Designing a minibinder for a bacterial response regulator

The target is a bacterial response regulator with a CheY-like receiver domain and a winged-helix DNA-binding domain, though the sequence shown may cover only one domain.

Target sequence: MKSLVLNMQFERIDPAKILLVEDDPNDVELIKLALENHKVVNQIDVVTDGEQALNYLHELSSSGLPARDLPRLTLLDLKLPKIDGITVLERIRNEPRTRDLIVVVMTSSSENQDLKACYQLGVNSYVVKPLGFNQFMDVSRQVGCYWMMLNQVAQTM

Starting binder sequence: DNYLTVKERFNIPVEAFKNGESPQEVLILIIAISAIVPPEKFEEGMKQFEKMMDRLEEVEKEKQ

Co-folded model of the target and the binder:
Amino acid sequence: MKSLVLNMQFERIDPAKILLVEDDPNDVELIKLALENHKVVNQIDVVTDGEQALNYLHELSSSGLPARDLPRLTLLDLKLPKIDGITVLERIRNEPRTRDLIVVVMTSSSENQDLKACYQLGVNSYVVKPLGFNQFMDVSRQVGCYWMMLNQVAQTM
Amino acid sequence: DNYLTVKERFNIPVEAFKNGESPQEVLILIIAISAIVPPEKFEEGMKQFEKMMDRLEEVEKEKQ
Repeated sequence: MKSLVLNMQFERIDPAKILLVEDDPNDVELIKLALENHKVVNQIDVVTDGEQALNYLHELSSSGLPARDLPRLTLLDLKLPKIDGITVLERIRNEPRTRDLIVVVMTSSSENQDLKACYQLGVNSYVVKPLGFNQFMDVSRQVGCYWMMLNQVAQTM
Repeated sequence: DNYLTVKERFNIPVEAFKNGESPQEVLILIIAISAIVPPEKFEEGMKQFEKMMDRLEEVEKEKQ
């Protein structure tokens, strides 16, 4: 009886917050429907320009929220109205409460200067849209490795 | 009743890919699922992630 109860608790995945920074309403809807229709997460916070993104990050930095209530993943487009996504990434990395957040840039930009700037700011993955299958597989492995490596290091400490 | 095991959650991207969802949509699912695997489920999460990746490759090969 105890092992059955433990298996039910152990088989649940704790919900996580995802921050989506994307100005294209079609891309926002696509991502939300994919996640909601498959019941993958319980909370997606959406901001649609760089100004909203910086306001959101300011609220996080000023909050008393525990680290587990911060976004576990940020999906960030670089081409945003008002304030560009590289500036948003820079803010994330310069604030103590958010500097270690996982950020995946998903953007149409293939410019080397954008890629270089993002990696200098410690982006976790840089994804150029649209994806072919090989690129999709490579990025998927990279993302999975980051999460699993982080969890393994935490356990040894 | 809507709680899913780690195994069941990592099957979602495979079924989405089979059903014709785009690589971008499937990637979003993979990222989100990987982000919510808790540390105490690390070994099962890695096992199911690798199986998912193998199945995605097999689905692509079956289209040839």

All structures and binding outcomes here are computed predictions, not measurements.

The first variant has phenylalanine in place of Tyr3, methionine in place of Arg9 and glycine in place of Ala32. Its parent, meaning the best design so far, is the starting binder. There, Tyr3 rests on target Arg12, Arg9 touches target Ile13 and hydrogen-bonds to the target backbone at Lys39 and Val40, and Ala32 grazes a hydrophobic patch. Is this variant predicted to bind worse than the parent?

Result: Yes, far worse. No reliable binding pose emerges, so contacts cannot explain the loss. Glycine may destabilize the binder's second helix, but its effect is not isolated.

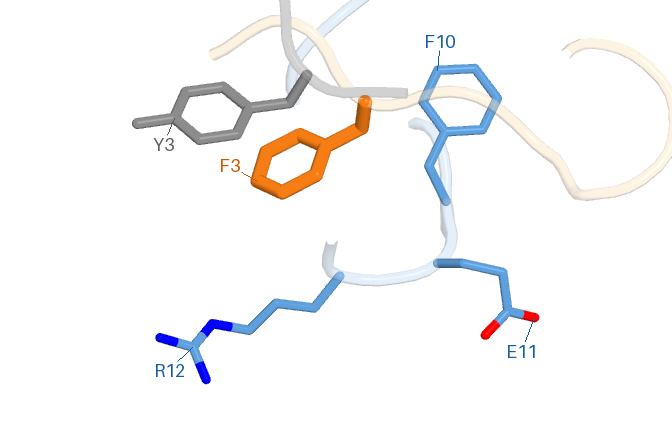
Phenylalanine in place of Tyr3 near target Phe10, Glu11 and Arg12, with the old side chain gray, the new one orange and target residues blue. Here and below, any dashes link polar atoms that lie close in one sampled model; the discussion ignores those that don't recur across predictions.

Next come tyrosine in place of Arg9, arginine in place of Phe42 and alanine in place of Met46. Arg9, in the first helix, bonds to the target backbone. In the third helix, Phe42 and Met46 both touch target Met148, and Phe42 also meets target Asn151. Is this a stronger or a weaker predicted binder?

Result: Neither; it is about equivalent, and the parent stays. Arg42 still touches target Met148, while Tyr9 and Ala46 make only glancing contacts. The backbone bonds of Arg9 therefore seem dispensable, at least in this combination.

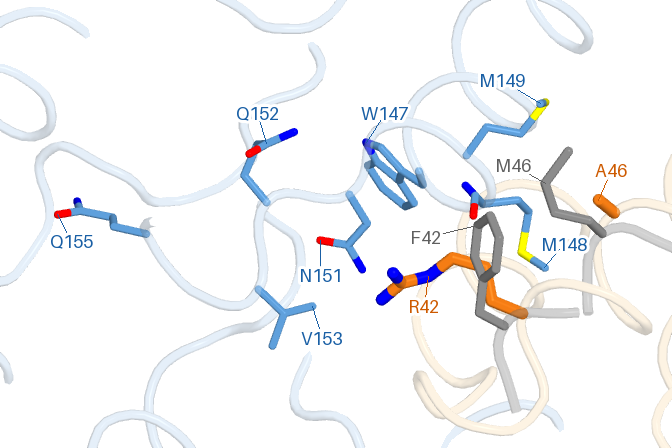
Arginine in place of Phe42 and alanine in place of Met46, near target Met148, Met149 and Asn151.

In the second helix, Glu25 touches target Leu30, and Ile31 sits against target Leu73 and Val143. Phe42 meets target Met148 and Asn151. Is there any binding benefit from tyrosine in place of Glu25, leucine in place of Ile31 and lysine in place of Phe42?

Result: Yes, a predicted benefit, and this becomes the parent. Tyr25 adds contact with target Ala34 and hydrogen-bonds to target His38, which loses its bond to binder Glu21. Leu31 additionally reaches target Val104, and Lys42 keeps target Met148. Fuller hydrophobic packing may explain the gain, though no single mutation can be credited.

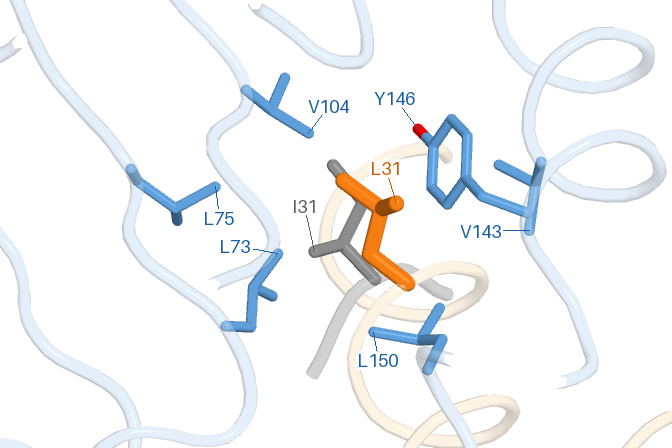
Leucine in place of Ile31, among target Leu73, Val104 and Val143.

Binder Leu29 lies against target Ala34 and His38, loop residue Pro38 skims target Asn151, and Glu57 forms a salt bridge with target Arg141. With valine in place of Leu29, aspartate in place of Pro38 and arginine in place of Glu57, does the binder hold on as well as before?

Result: No, it is predicted to hold on less well. The shorter Val29 hardly reaches the target, Asp38 only brushes it, and Arg57 puts a positive charge beside target Arg141. Lost packing and repulsion probably outweigh a new salt bridge from binder Glu50 to that arginine.

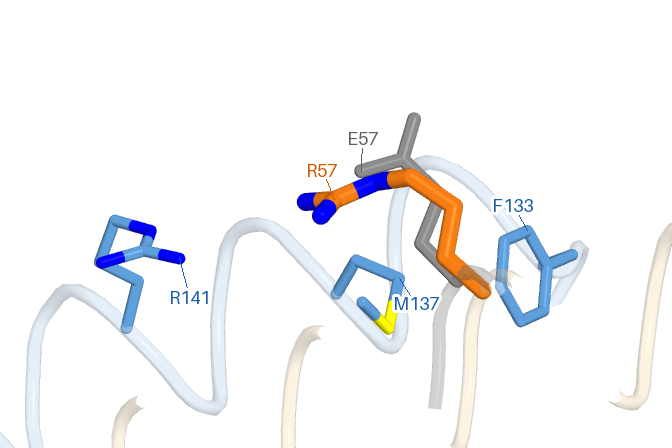
Arginine in place of Glu57, near target Met137 and Arg141.

Binder Ile12 touches target His38, Ile28 touches target Ile31 and Leu35, and Leu29 touches target Ala34 and His38. How is affinity affected by histidine in place of Ile12, methionine in place of Ile28 and phenylalanine in place of Leu29?

Result: Predicted affinity falls sharply. His12 bonds to the backbone of target His38, Met28 trades target Leu35 for Met106, and Phe29 adds target Val40. Binder Tyr25, however, loses its hold on target His38. The new rings may crowd this area, but the contacts do not clearly explain so large a drop.

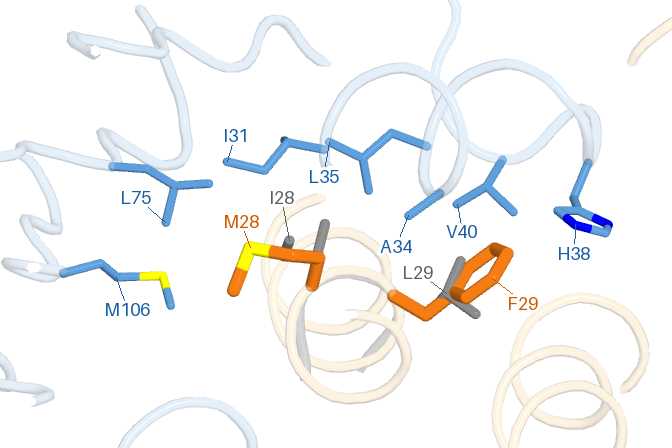
Methionine in place of Ile28 and phenylalanine in place of Leu29, near target Ile31, Leu35, His38 and Met106.

In the parent's third helix, Met46 lies over target Gly144 and Trp147. Is binding preserved, improved or reduced with valine in place of Met46?

Result: Reduced, by prediction. Val46 contacts target Met148 instead. Shortening alone is an unlikely cause, since alanine here was tolerated alongside other mutations. Valine branches close to the backbone and may suit the helix less well than either methionine or alanine.

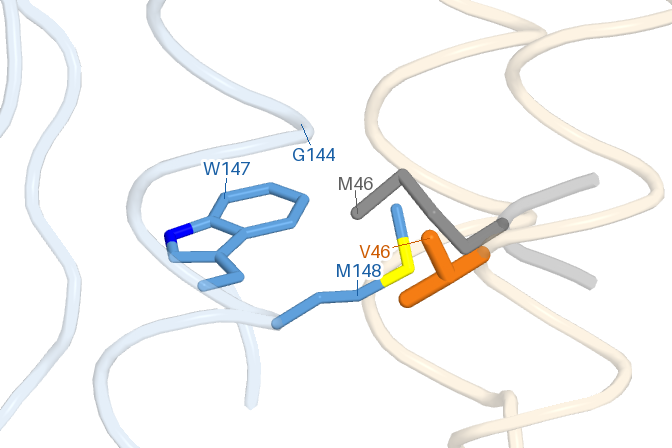
Valine in place of Met46, near target Gly144, Trp147 and Met148.

Another variant has tryptophan in place of Asp1, leucine in place of Ile30 and methionine in place of Ala32. The terminal Asp1 grazes target Lys39, while Ile30 and Ala32 touch target Phe136 and Val40, respectively. Is it expected to bind worse than the parent?

Result: Yes, worse. Trp1 makes little contact, Leu30 adds target Ser140, and Met32 reaches target Ile18 and Leu35. Meanwhile binder Ile28, Leu31 and Ile36 lose target Leu35, Val104 and Val40, respectively. The bulkier residue at 32 may gain its contacts by displacing its neighbors.

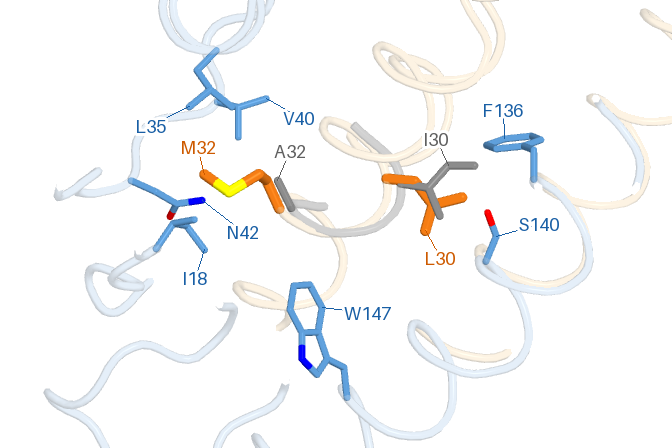
Methionine in place of Ala32 and leucine in place of Ile30, near target Ile18, Leu35, Val40 and Phe136.

Glu50, in the binder's third helix, has no consistent contact with the target. Does phenylalanine in place of Glu50 make a stronger binder or a weaker one?

Result: A weaker one, as modelled. Phe50 finds no lasting partner either, so contacts do not explain the result. Replacing a charge with a hydrophobic ring may be costly when the target offers nothing to bury it against.

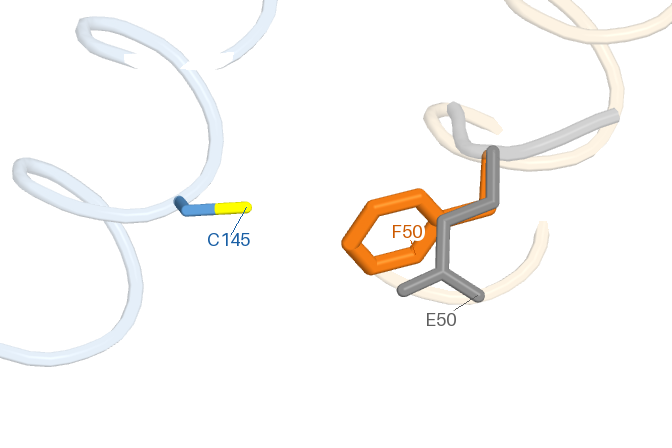
Phenylalanine in place of Glu50, with target Cys145.

Binder Pro39, in a loop, touches target Gln152. Toward the end of the third helix, Leu56 meets target Phe136 and Glu60 meets target Phe133. Does binding benefit from glutamate in place of Pro39, phenylalanine in place of Leu56 and tyrosine in place of Glu60?

Result: Yes, a benefit is predicted, and all three mutations are carried forward. Phe56 covers target Met137 as well as Phe136, Tyr60 lies against target Phe133, and Glu39 makes only light contact. Aromatic rings plausibly suit this hydrophobic patch, although the loop mutation may also contribute.

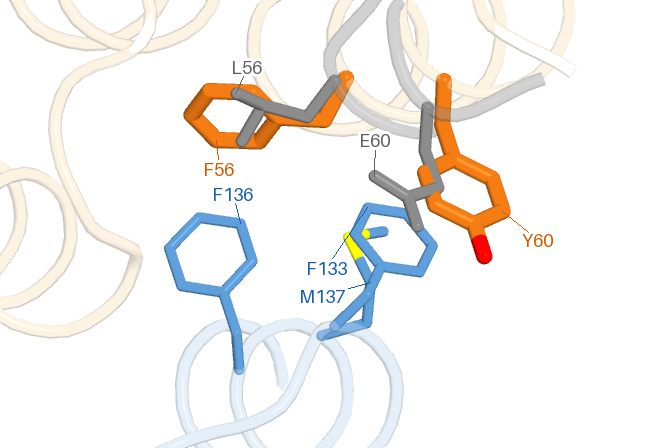
Phenylalanine in place of Leu56 and tyrosine in place of Glu60, near target Phe133, Phe136 and Met137.

Met53 of the third helix sits against target Met137 and Ser140. With tryptophan in place of Met53, does the binder still hold on as well?

Result: No, its predicted hold is weaker. Trp53 keeps both contacts and adds target Phe136, but binder Gln24, Leu31 and Phe56 lose target Met106, Val104 and Met137, respectively. The large ring seems to shift packing across the interface.

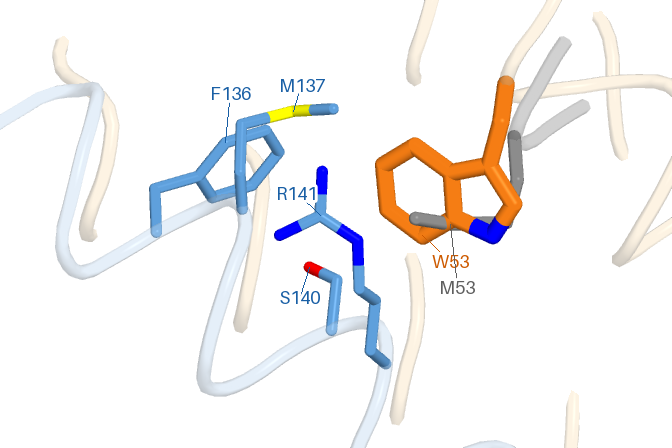
Tryptophan in place of Met53, near target Phe136, Met137 and Ser140.

Binder Tyr25 lies along target Leu30, Ala34 and His38, hydrogen-bonding to target Asn37 and His38. What does leucine in place of Tyr25 do to affinity?

Result: There is no discernible effect on predicted affinity, and the parent keeps tyrosine. Leu25 touches target Ile31 and Ala34, and binder Leu27 and Ile28 gain hydrophobic contacts. Nonpolar packing can apparently stand in for tyrosine's hydrogen bonds.

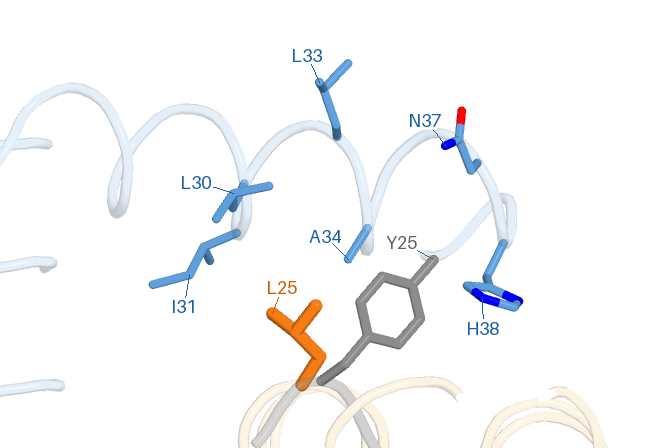
Leucine in place of Tyr25, near target Leu30, Ile31, Ala34 and His38.

Binder Gln24 spans target Leu30, Met106 and Lys129, Val26 touches target Phe136, and Lys42 bonds to the backbone of target Asn151. Is binding preserved, improved or reduced with asparagine in place of Gln24, tyrosine in place of Val26 and histidine in place of Lys42?

Result: Predicted binding is greatly reduced. Asn24 retains only target Lys129, and His42 lacks the backbone bond. Tyr26 still meets target Phe136, but binder Pro23 no longer does. Shorter reach at 24 and crowding at 26 are both possible causes.

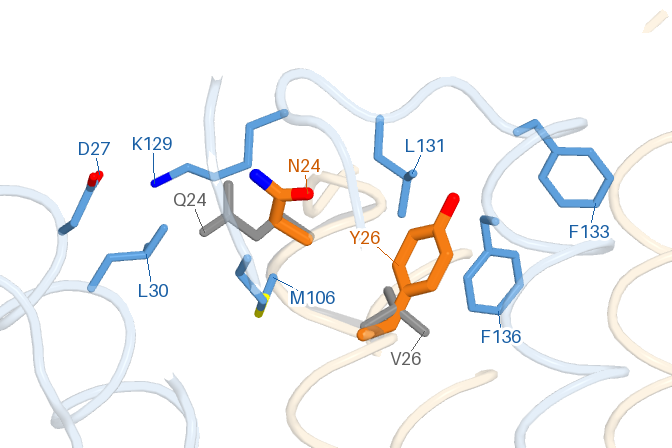
Asparagine in place of Gln24 and tyrosine in place of Val26, near target Leu30, Met106, Lys129 and Phe136.

The next variant has asparagine in place of Ile12, leucine in place of Gln24 and valine in place of Leu31. In the parent, Ile12 touches target His38, Gln24 spans target Leu30, Met106 and Lys129, and Leu31 nestles among target Leu73, Val104 and Val143. Is it a worse binder?

Result: Yes, it is predicted to be much worse. Asn12 scarcely reaches target His38, Leu24 keeps only target Met106, and Val31 keeps only target Leu73. Packing thins at all three sites, so the cause may be shared.

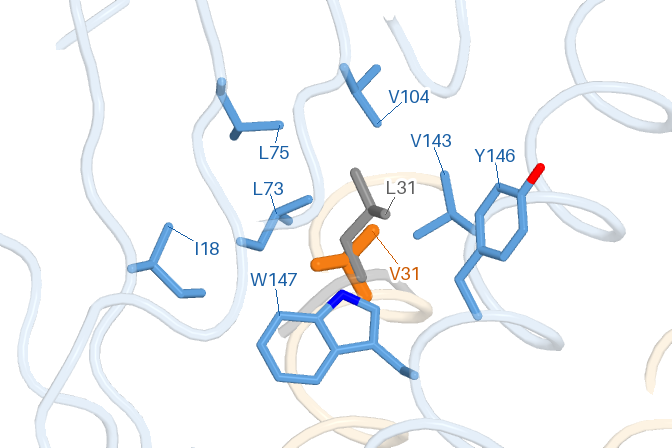
Valine in place of Leu31, among target Leu73, Val104 and Val143.

Binder Ile33 touches target Val40, Glu39 grazes target Asn151 and Ala154, and Met53 meets target Met137 and Ser140. Do leucine in place of Ile33, glycine in place of Glu39 and arginine in place of Met53 give a stronger binder or a weaker one?

Result: A far weaker one, by prediction. Leu33 keeps its contact and Gly39 has no stable one. Arg53 presses against the like-charged target Arg141, and binder Leu31 loses target Leu73 and Val143. Repulsion and a loosened hydrophobic center are likely contributors.

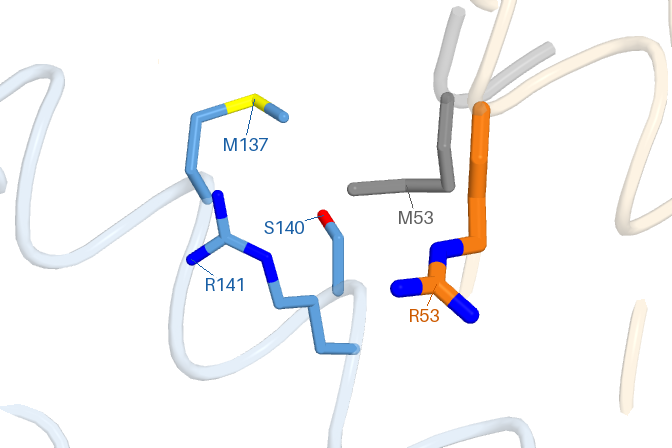
Arginine in place of Met53, near target Met137, Ser140 and Arg141.

At the parent's amino terminus, Asp1 now rests on target Lys39. Is there any binding benefit from methionine in place of Asp1?

Result: Yes, a predicted benefit, and this becomes the parent. Met1 has no consistent target contact, but binder Phe10 and Val37 gain target Met148, and binder Ile36 gains target Ile13. The effect appears indirect, and the contacts do not reveal how it arises.

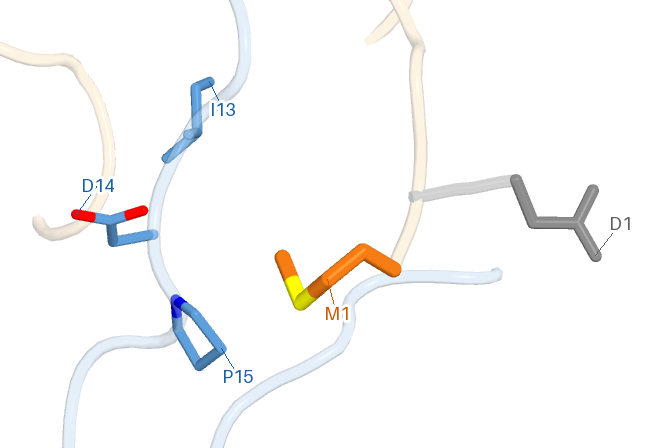
Methionine in place of Asp1, with the old binder laid onto the new pose, near target Ile13, Asp14 and Pro15.

Binder Ala16 has no regular target partner, Gly45 skims target Met148, and Tyr60 rests on target Phe133. With leucine in place of Ala16, tyrosine in place of Gly45 and tryptophan in place of Tyr60, does the binder hold on as well as before?

Result: No, its predicted hold is far weaker. Leu16, Tyr45 and Trp60 touch target His38, Met148 and Phe133, respectively. Yet binder Phe10 loses target Met148, Gln24 loses target Leu30, and Leu31 loses target Leu73. The added bulk may keep the binder from seating fully.

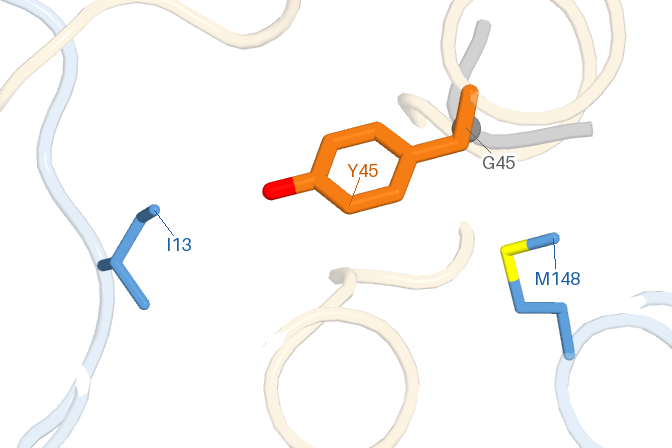
Tyrosine in place of Gly45, near target Ile13 and Met148.

The best design overall differs from the start by Met1, Tyr25, Leu31, Glu39, Lys42, Phe56 and Tyr60. It is predicted to bind far better than the starting binder, with a confidently modelled interface.

Final sequence: MNYLTVKERFNIPVEAFKNGESPQYVLILILAISAIVPEEKKEEGMKQFEKMMDRFEEVYKEKQ

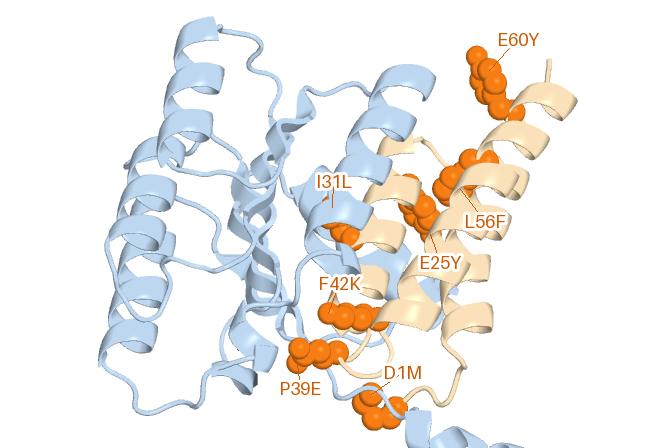
The whole final complex, with the target pale blue, the binder pale orange and side chains that differ from the start as orange spheres.

What does this target want from a binder? The predictions favor a largely hydrophobic second helix. Binder Leu31 fits among target Leu73, Val104 and Val143, and several weaker variants erode that fit. Binder Pro23, Val26, Leu27 and Ile30 surround target Phe136, while aliphatic side chains at 28, 29 and 33 cover target Ile31, Ala34, His38 and Val40. Glutamine at binder position 24 reaches more of the target than asparagine or leucine, and position 25 accepts tyrosine or leucine.

In the third helix, the favored design has flexible methionines at 46 and 53, aromatic rings at 56 and 60 against target Phe133, Phe136 and Met137, and glutamate at 57 paired with target Arg141. At position 1, methionine is favored over aspartate.

The predictions disfavor valine at binder position 46, phenylalanine at 50 and tryptophan at 53. Less certainly, because the mutations came in groups, they also disfavor positive charge near target Arg141, shorter side chains at binder positions 24, 29 and 31, replacing Ala32 with glycine or methionine, and bulk that gains a local contact at the expense of existing packing.